The target is a DUF3224 domain-containing protein from Dyadobacter.

Target sequence: MNLTASAVFHITDGYEESFSKIENGQKLTTGKFFIFYEGELSGESVVMELKNYLNDKKATVYGLERFTGEVAGKNGSFVLEHSGSFENGVITSTRKVVAGSGTNELAGIRGEAVFKSGESKEFHLTLNYSFIE

Starting minibinder: MTLEDAIEAVEELKEENPEFEDLFDAILDRMRKGDDWDEISKLFRAVQRAVRKHGPVSEDQKSKFSYVLFFISSQ

A model of the two together, with the target as the first chain:
Amino acid sequence: MNLTASAVFHITDGYEESFSKIENGQKLTTGKFFIFYEGELSGESVVMELKNYLNDKKATVYGLERFTGEVAGKNGSFVLEHSGSFENGVITSTRKVVAGSGTNELAGIRGEAVFKSGESKEFHLTLNYSFIE
Amino acid sequence: MTLEDAIEAVEELKEENPEFEDLFDAILDRMRKGDDWDEISKLFRAVQRAVRKHGPVSEDQKSKFSYVLFFISSQ
């Protein structure tokens, strides 16, 4: 019932820009990133993120990512909802599969992943997933 | 992720891609000063495209490009 798929991912392009900043340096940003996954997740994604910087060391992050490719050999797409934080150079993100977003062989996919930036420059993700019958 | 780690990754990418040493040096000089992050982003995307067009890129190099791009975009 509880399946896992592990991958390395690479940000292949992206940008972030402020759309609201106030005198004390707090700001809101929007970012768009293109991601390539290799491993048991194999494919591409695009994510739009919103960040709320409380200061230069602390922010909250929200986003939507659509993955298209294969999960353990099953073809399709699905959406991940990102919720996370940046604190003192460490990113922690929970990414939940949006119910009903799965297509083709990934129809009915549910699950979540946690990403945490570490000392390695290689980004890893493990998706814990299942299928609703 | 820190500036020191990002500079280290760019230095490694420079050593691995000597054909583009001058462009990597321009990026590093600006990163070490900590200014003009828009120009750094522009230069880094240009060198990434040039390296990928020049030949195959290893998985390790892809990870370093990915790391640096994410760091720069967050500045």

All structures and binding effects here are computed rather than measured, and they may be mistaken.

What does the mutation K62Q do? In the starting binder, K62 sits on helix 4, where it rests against the target's H10 and forms a salt bridge with its E38.

Result: Predicted binding is reduced, and the starting design remains the incumbent. The variant cannot be placed on the target with confidence, so its contacts are unknown. Losing the charge that pairs with E38 is one possible cause.

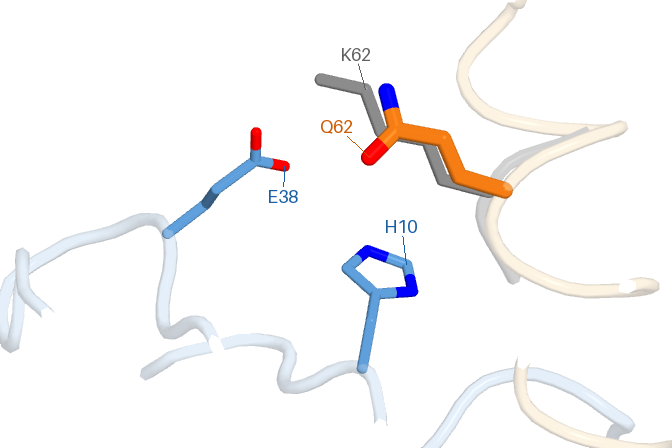
K62Q beside target H10 and E38, with the old side chain in gray, the new one in orange and target residues in blue. Each close-up shows one of several predicted models, with close polar atoms joined by dashes; the text counts only contacts that most of the models share.

How does the binder respond to F70H? Its F70, also on helix 4, nestles into a hydrophobic patch made of the target's I11, F33, I91 and F123.

Result: The variant ranks far lower and is dropped. No reliable bound structure emerges, but histidine is much more polar than phenylalanine, and burying its ring nitrogens among greasy side chains is probably costly.

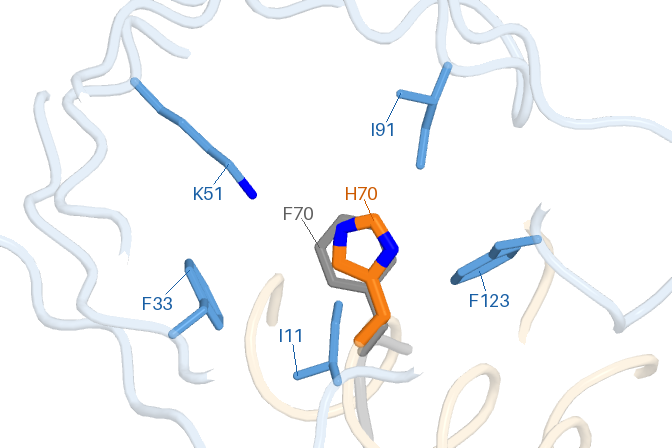
F70H among target residues I11, F33, I91 and F123.

What about F70L? This trades the binder's aromatic ring, which touches target I11, F33, I91 and F123, for a smaller aliphatic side chain.

Result: The mutation is predicted to boost binding greatly, and the variant becomes the incumbent. L70 keeps I11, I91 and F123, and reaches the target's F115 in place of F33. Nearby, binder S73 gains a backbone hydrogen bond to target K51 and binder S74 meets target F86, although the binder's K62 loses its salt bridge. Leucine may fit the patch better, letting the end of the helix settle closer.

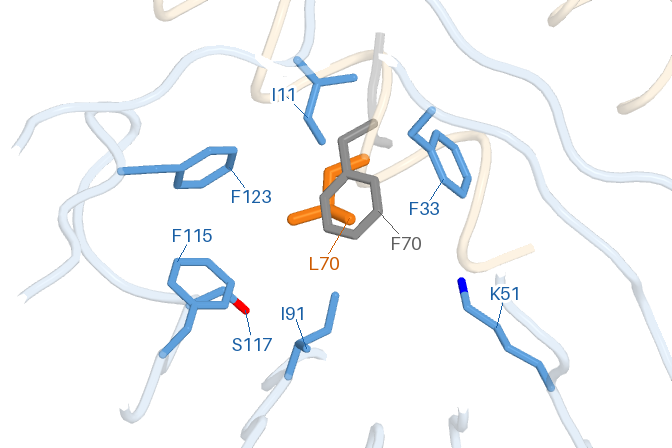
F70L with target I11, F33, I91, F115 and F123.

Does S73V change anything? The binder's S73, near the end of helix 4, lies against target F33 and has that backbone hydrogen bond to target K51.

Result: Predicted binding is essentially unchanged, so serine stays. V73 still touches F33, but the bond to K51 disappears, as do the contact of binder S74 with target F86 and a backbone hydrogen bond from binder Q75 to target K27. A greasier partner for F33 may offset these losses.

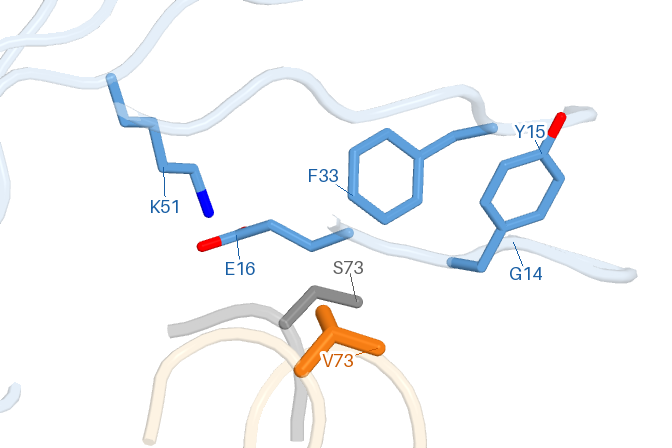
S73V near target Y15, E16, F33 and K51.

What happens with R52Y? The binder's R52 is on helix 3 and only grazes the target's T12.

Result: The variant ranks about level with the incumbent and is not kept. Y52 finds no lasting partner on the target. Other polar contacts shuffle: binder Q48 bonds to the backbone of target I11, binder K62 pairs with target E38 again, and target K51 bonds to binder S74 instead of S73. Position 52 seems too peripheral for this swap to matter.

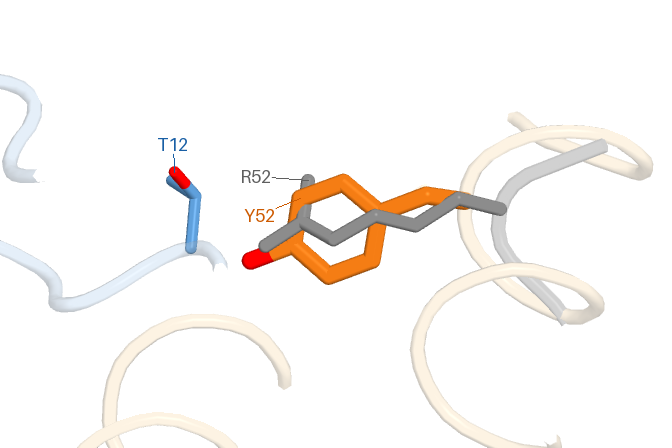
R52Y next to target T12.

How does L70I fare? The incumbent's L70 contacts target I11, I91, F115 and F123, and isoleucine offers the same atoms with the branch moved closer to the backbone.

Result: Predicted affinity is much lower, and leucine stays. I70 touches only I11 and F123, while binder S73 and S74 lose their respective contacts with target K51 and F86. Hydrophobicity alone is apparently not enough here. Leucine's more distant branch probably fills the patch better, and it also tends to sit more comfortably in a helix.

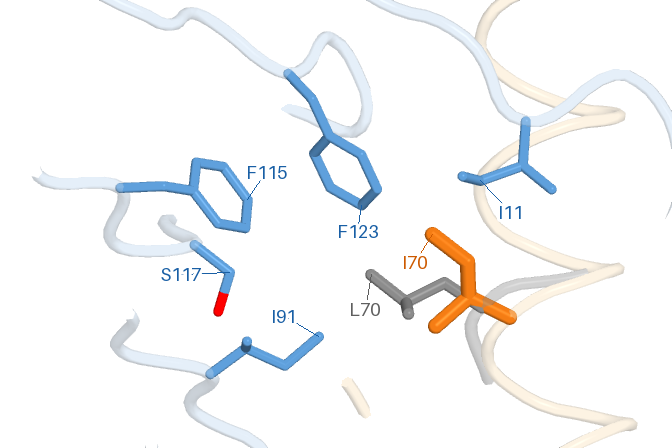
L70I with target I11, I91, F115 and F123.

What is the effect of S74K? The binder's small S74, at the tip of helix 4, leans on the target's F86.

Result: The mutation is predicted to diminish binding sharply and is discarded. K74 touches target K51, F86 and I91, but in doing so it brings its positive charge close to that of K51. Binder S73 also loses its backbone bond to K51. Repulsion, perhaps with crowding, likely outweighs the added contact.

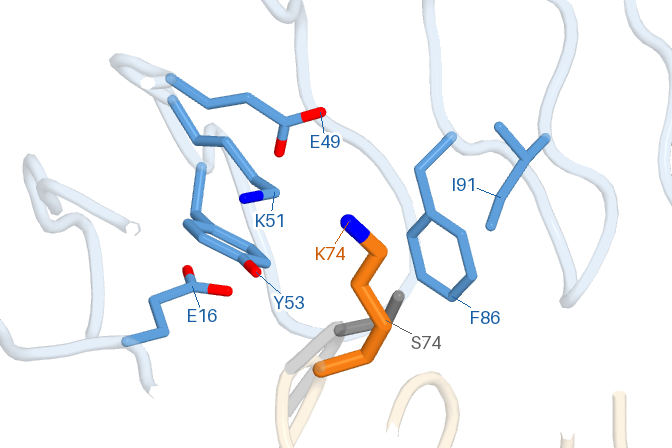
S74K near target K51, Y53, F86 and I91.

What does S41Q do on helix 3? The binder's S41 makes only glancing contact with target G14, and glutamine is a longer polar residue.

Result: Predicted binding is improved, and the new incumbent carries both F70L and S41Q. Q41 lies against the target's Y15 and hydrogen bonds to the backbone of its E16. Binder R45 regains a salt bridge with target D13 seen in the starting design, and target K51 switches its hydrogen bond from binder S73 to S74. The extra length plausibly lets the amide reach a strand that serine could hardly touch.

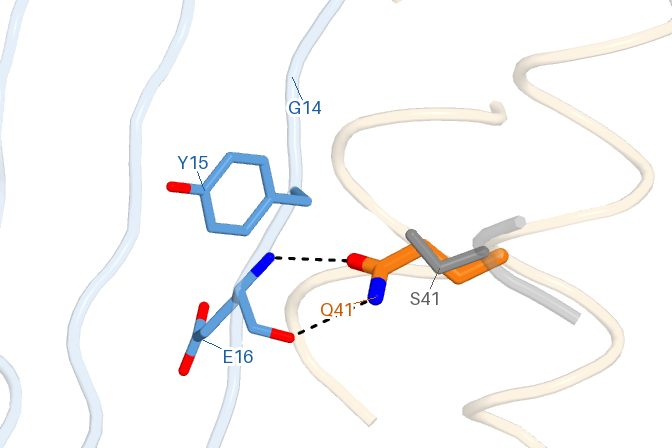
S41Q alongside target G14, Y15 and E16.

How does Y67V compare? The binder's Y67, on helix 4, lays its ring against the target's K121 and F123.

Result: The variant ranks lower, so tyrosine stays. V67 holds on to F123 alone. The binder's M1 also loses target G89 and I91, and its A9 loses K121, while new contacts from binder R52 to target T12 and binder E59 to target H10 do not compensate. The large ring may help seat the binder's N-terminal region as well as its own helix.

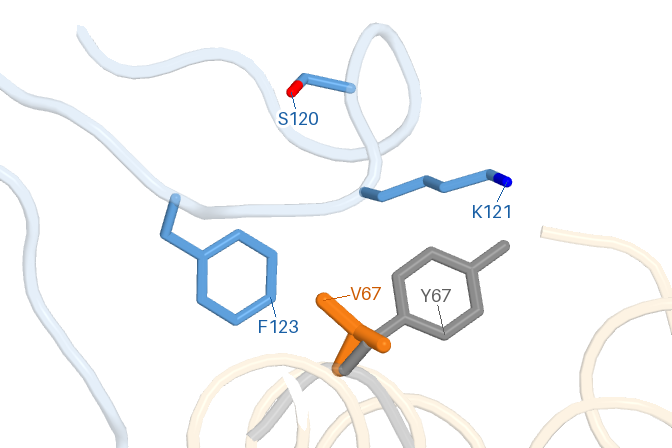
Y67V with target S120, K121 and F123.

What comes of L70V? In the current incumbent, binder L70 touches target I11, I91 and F123, and valine is one carbon smaller.

Result: Predicted affinity is lower, and the incumbent stands. V70 keeps I11 and F123 but falls short of I91, just as isoleucine did. Both residues branch right next to the backbone, which supports the idea that this patch prefers leucine's shape.

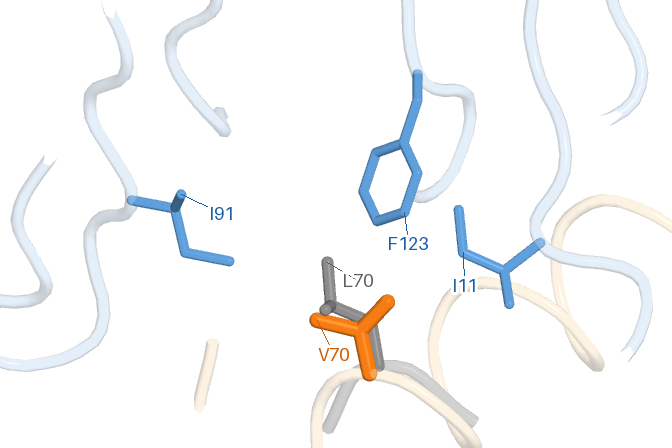
L70V among target I11, I91 and F123.

What about S66Q? The binder's S66, on helix 4, sits against target H10, I11 and F123 and hydrogen bonds to the backbone of I11.

Result: Predicted binding is greatly reduced, and the mutation is rejected. The modelled complex is too uncertain to show what Q66 touches. A likely explanation is that helix and strand come so close here that serine can reach the target backbone, while glutamine has no room.

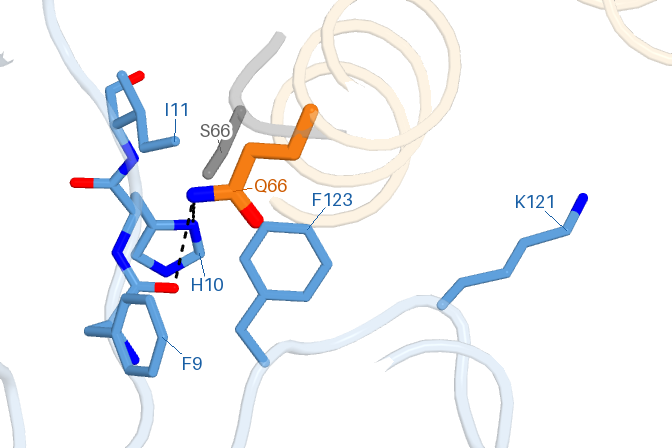
S66Q beside target H10, I11 and F123.

How does M1Y play out? The binder's first residue lies in a loop, where it makes a backbone-to-backbone hydrogen bond with target G89 and touches target I91.

Result: This variant ranks lower and is set aside. Y1 leaves both partners to rest on the target's G118 and bond to the backbone of its S120. Binder E59 and L69 gain contacts, but binder A9, S63 and S74 lose theirs with target K121, H10 and K51, respectively. The ring seems to draw the terminus to a different spot, so even a backbone bond can depend on the side chain.

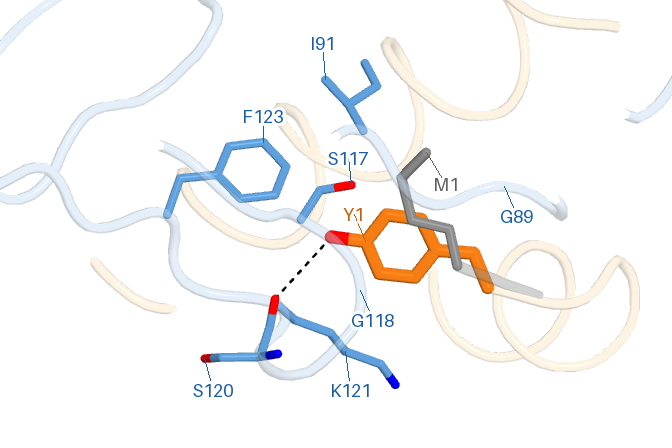
M1Y with target G89, I91, G118 and S120.

What does R45L do? From helix 3, the binder's R45 forms a salt bridge with target D13, hydrogen bonds to the backbone of target G14, and lies along G14 and Y15.

Result: The mutation is predicted to diminish binding substantially, so arginine stays. L45 merely touches G14, and some new packing elsewhere does not rescue it. Leucine's side chain has neither a charge nor a hydrogen bond donor, which probably makes it a poor match for an aspartate and exposed backbone.

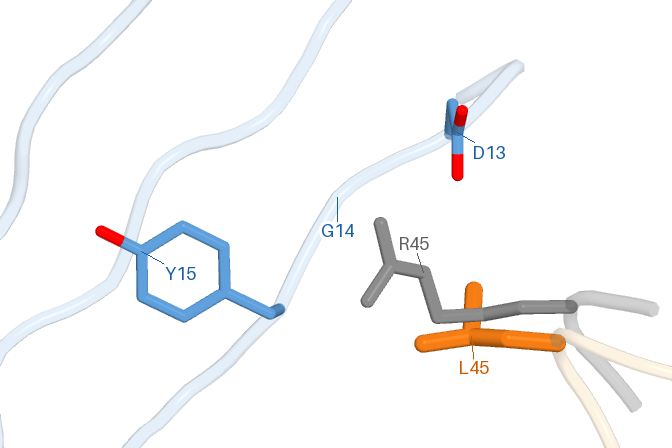
R45L facing target D13, G14 and Y15.

What is the effect of S63D? The binder's S63, on helix 4, hydrogen bonds to the target's H10, and aspartate adds a negative charge at that spot.

Result: Predicted affinity is lower, and serine is retained. D63 preserves the bond to H10 but also presses against the target's E122. With no other contacts changing, repulsion between the acidic side chains is the simplest reading.

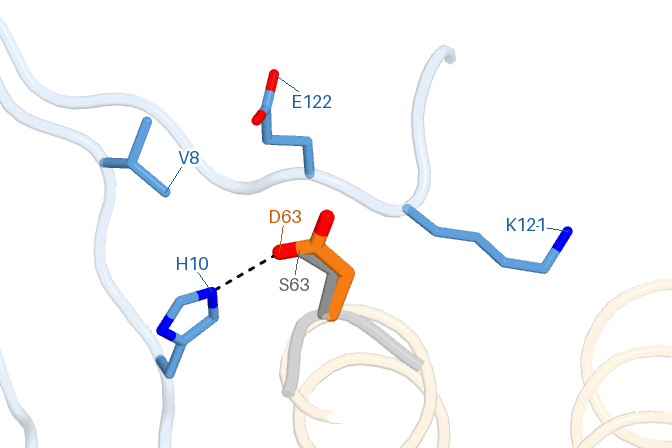
S63D near target H10, K121 and E122.

How does Y67Q turn out? It puts a flexible amide in place of the binder ring that contacts target K121 and F123.

Result: The variant ranks lower and is not carried forward. Q67 still touches F123 and adds hydrogen bonds to the backbone of target S120 and K121. Yet, as with valine, binder M1 and A9 lose their hold on the target. Such different replacements sharing the same losses suggests that tyrosine's bulk is worth more here than the new bonds.

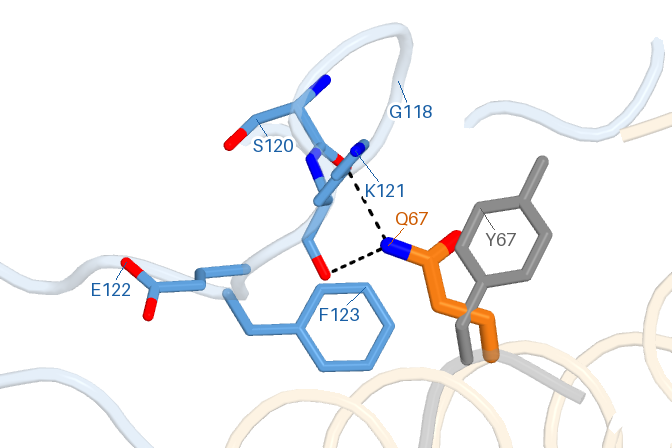
Y67Q with target S120, K121 and F123.

What happens with Q41W? The incumbent's Q41 rests on target Y15 and hydrogen bonds to the backbone of target E16.

Result: Predicted binding is sharply reduced, and glutamine stays. W41 touches target G14 and Y15 but makes no bond to E16. Binder R45 stops packing against G14, and binder S63 and S74 lose their hydrogen bonds to target H10 and K51. The bulky indole may both forfeit the backbone bond and nudge the binder out of position.

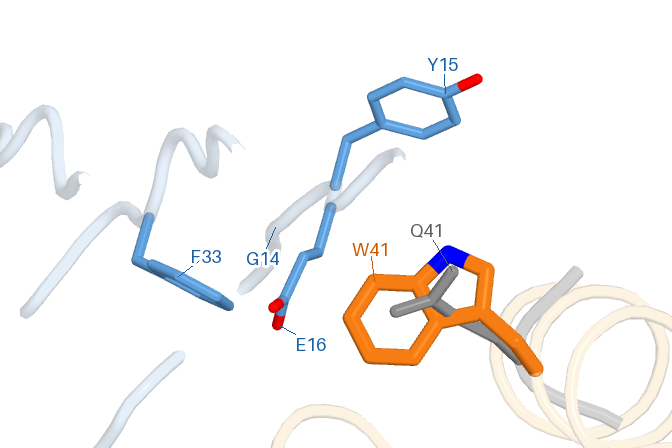
Q41W beside target G14, Y15, E16 and F33.

How does R45K compare? Lysine keeps the positive charge of binder R45, which pairs with target D13, bonds to the backbone of target G14 and lies against G14 and Y15.

Result: Predicted affinity is lower, leaving the incumbent in place. K45 makes both the salt bridge and the backbone bond, but the packing against G14 and Y15 is gone. Among other shifts, binder S74 loses its bond to target K51. The penalty is milder than leucine's, suggesting that the polar contacts matter and that arginine's flat guanidinium group adds useful surface.

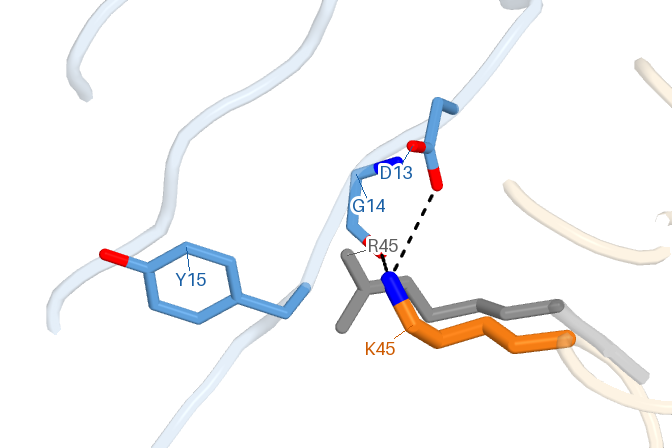
R45K facing target D13, G14 and Y15.

What does S73V do now that the binder carries Q41? In this incumbent, S73 touches only the target's F33.

Result: Predicted binding is again about unchanged, and serine is kept. V73 now reaches target Y15 and E16 as well as F33, while binder L69 loses touch with target I11. The gains and the loss may simply cancel.

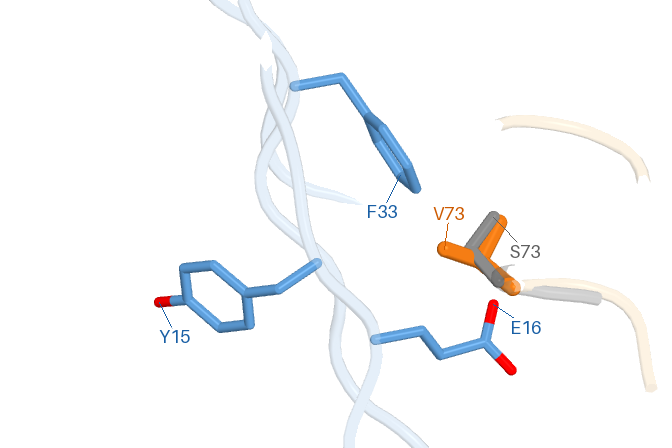
S73V with target Y15, E16 and F33.

The best design overall carries F70L and S41Q. It ranks far higher than the starting design, and its interface is predicted with confidence.

Final sequence: MTLEDAIEAVEELKEENPEFEDLFDAILDRMRKGDDWDEIQKLFRAVQRAVRKHGPVSEDQKSKFSYVLLFISSQ

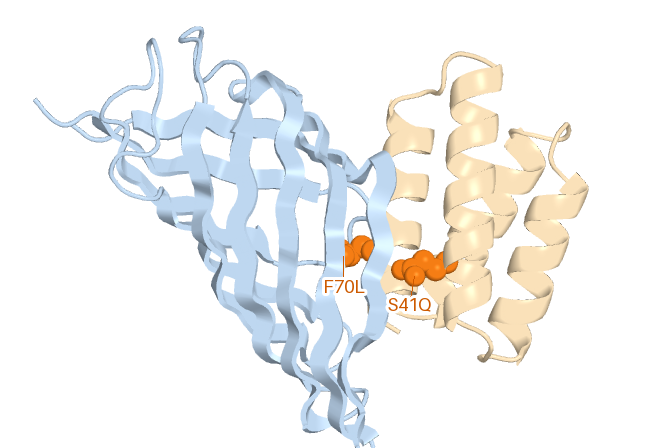
The whole final complex, with the target in pale blue, the binder in pale orange and the side chains that differ from the start as orange spheres.

So what does this target want from a binder? The predictions favor a helix 4 that fits closely against the target's strands. Binder position 70 does best with leucine, facing target I11, I91 and F123. Phenylalanine, isoleucine, valine and histidine all fare less well, so shape appears to count alongside hydrophobicity. Nearby on the binder, the predictions favor a small serine at 66 to bond with the target backbone, tyrosine at 67 against target K121 and F123, and methionine over tyrosine at the N-terminus.

On binder helix 3, they favor long polar side chains that both pack and hydrogen bond along target D13 to E16: glutamine at 41 and arginine at 45. Binder positions 52 and 73 tolerate the swaps tried, without predicted gain.

The things to avoid are a long side chain at binder position 66, tryptophan at 41, loss of the charge at 45, and like charges brought together, whether an acid at 63 beside target E122 or a lysine at 74 beside target K51.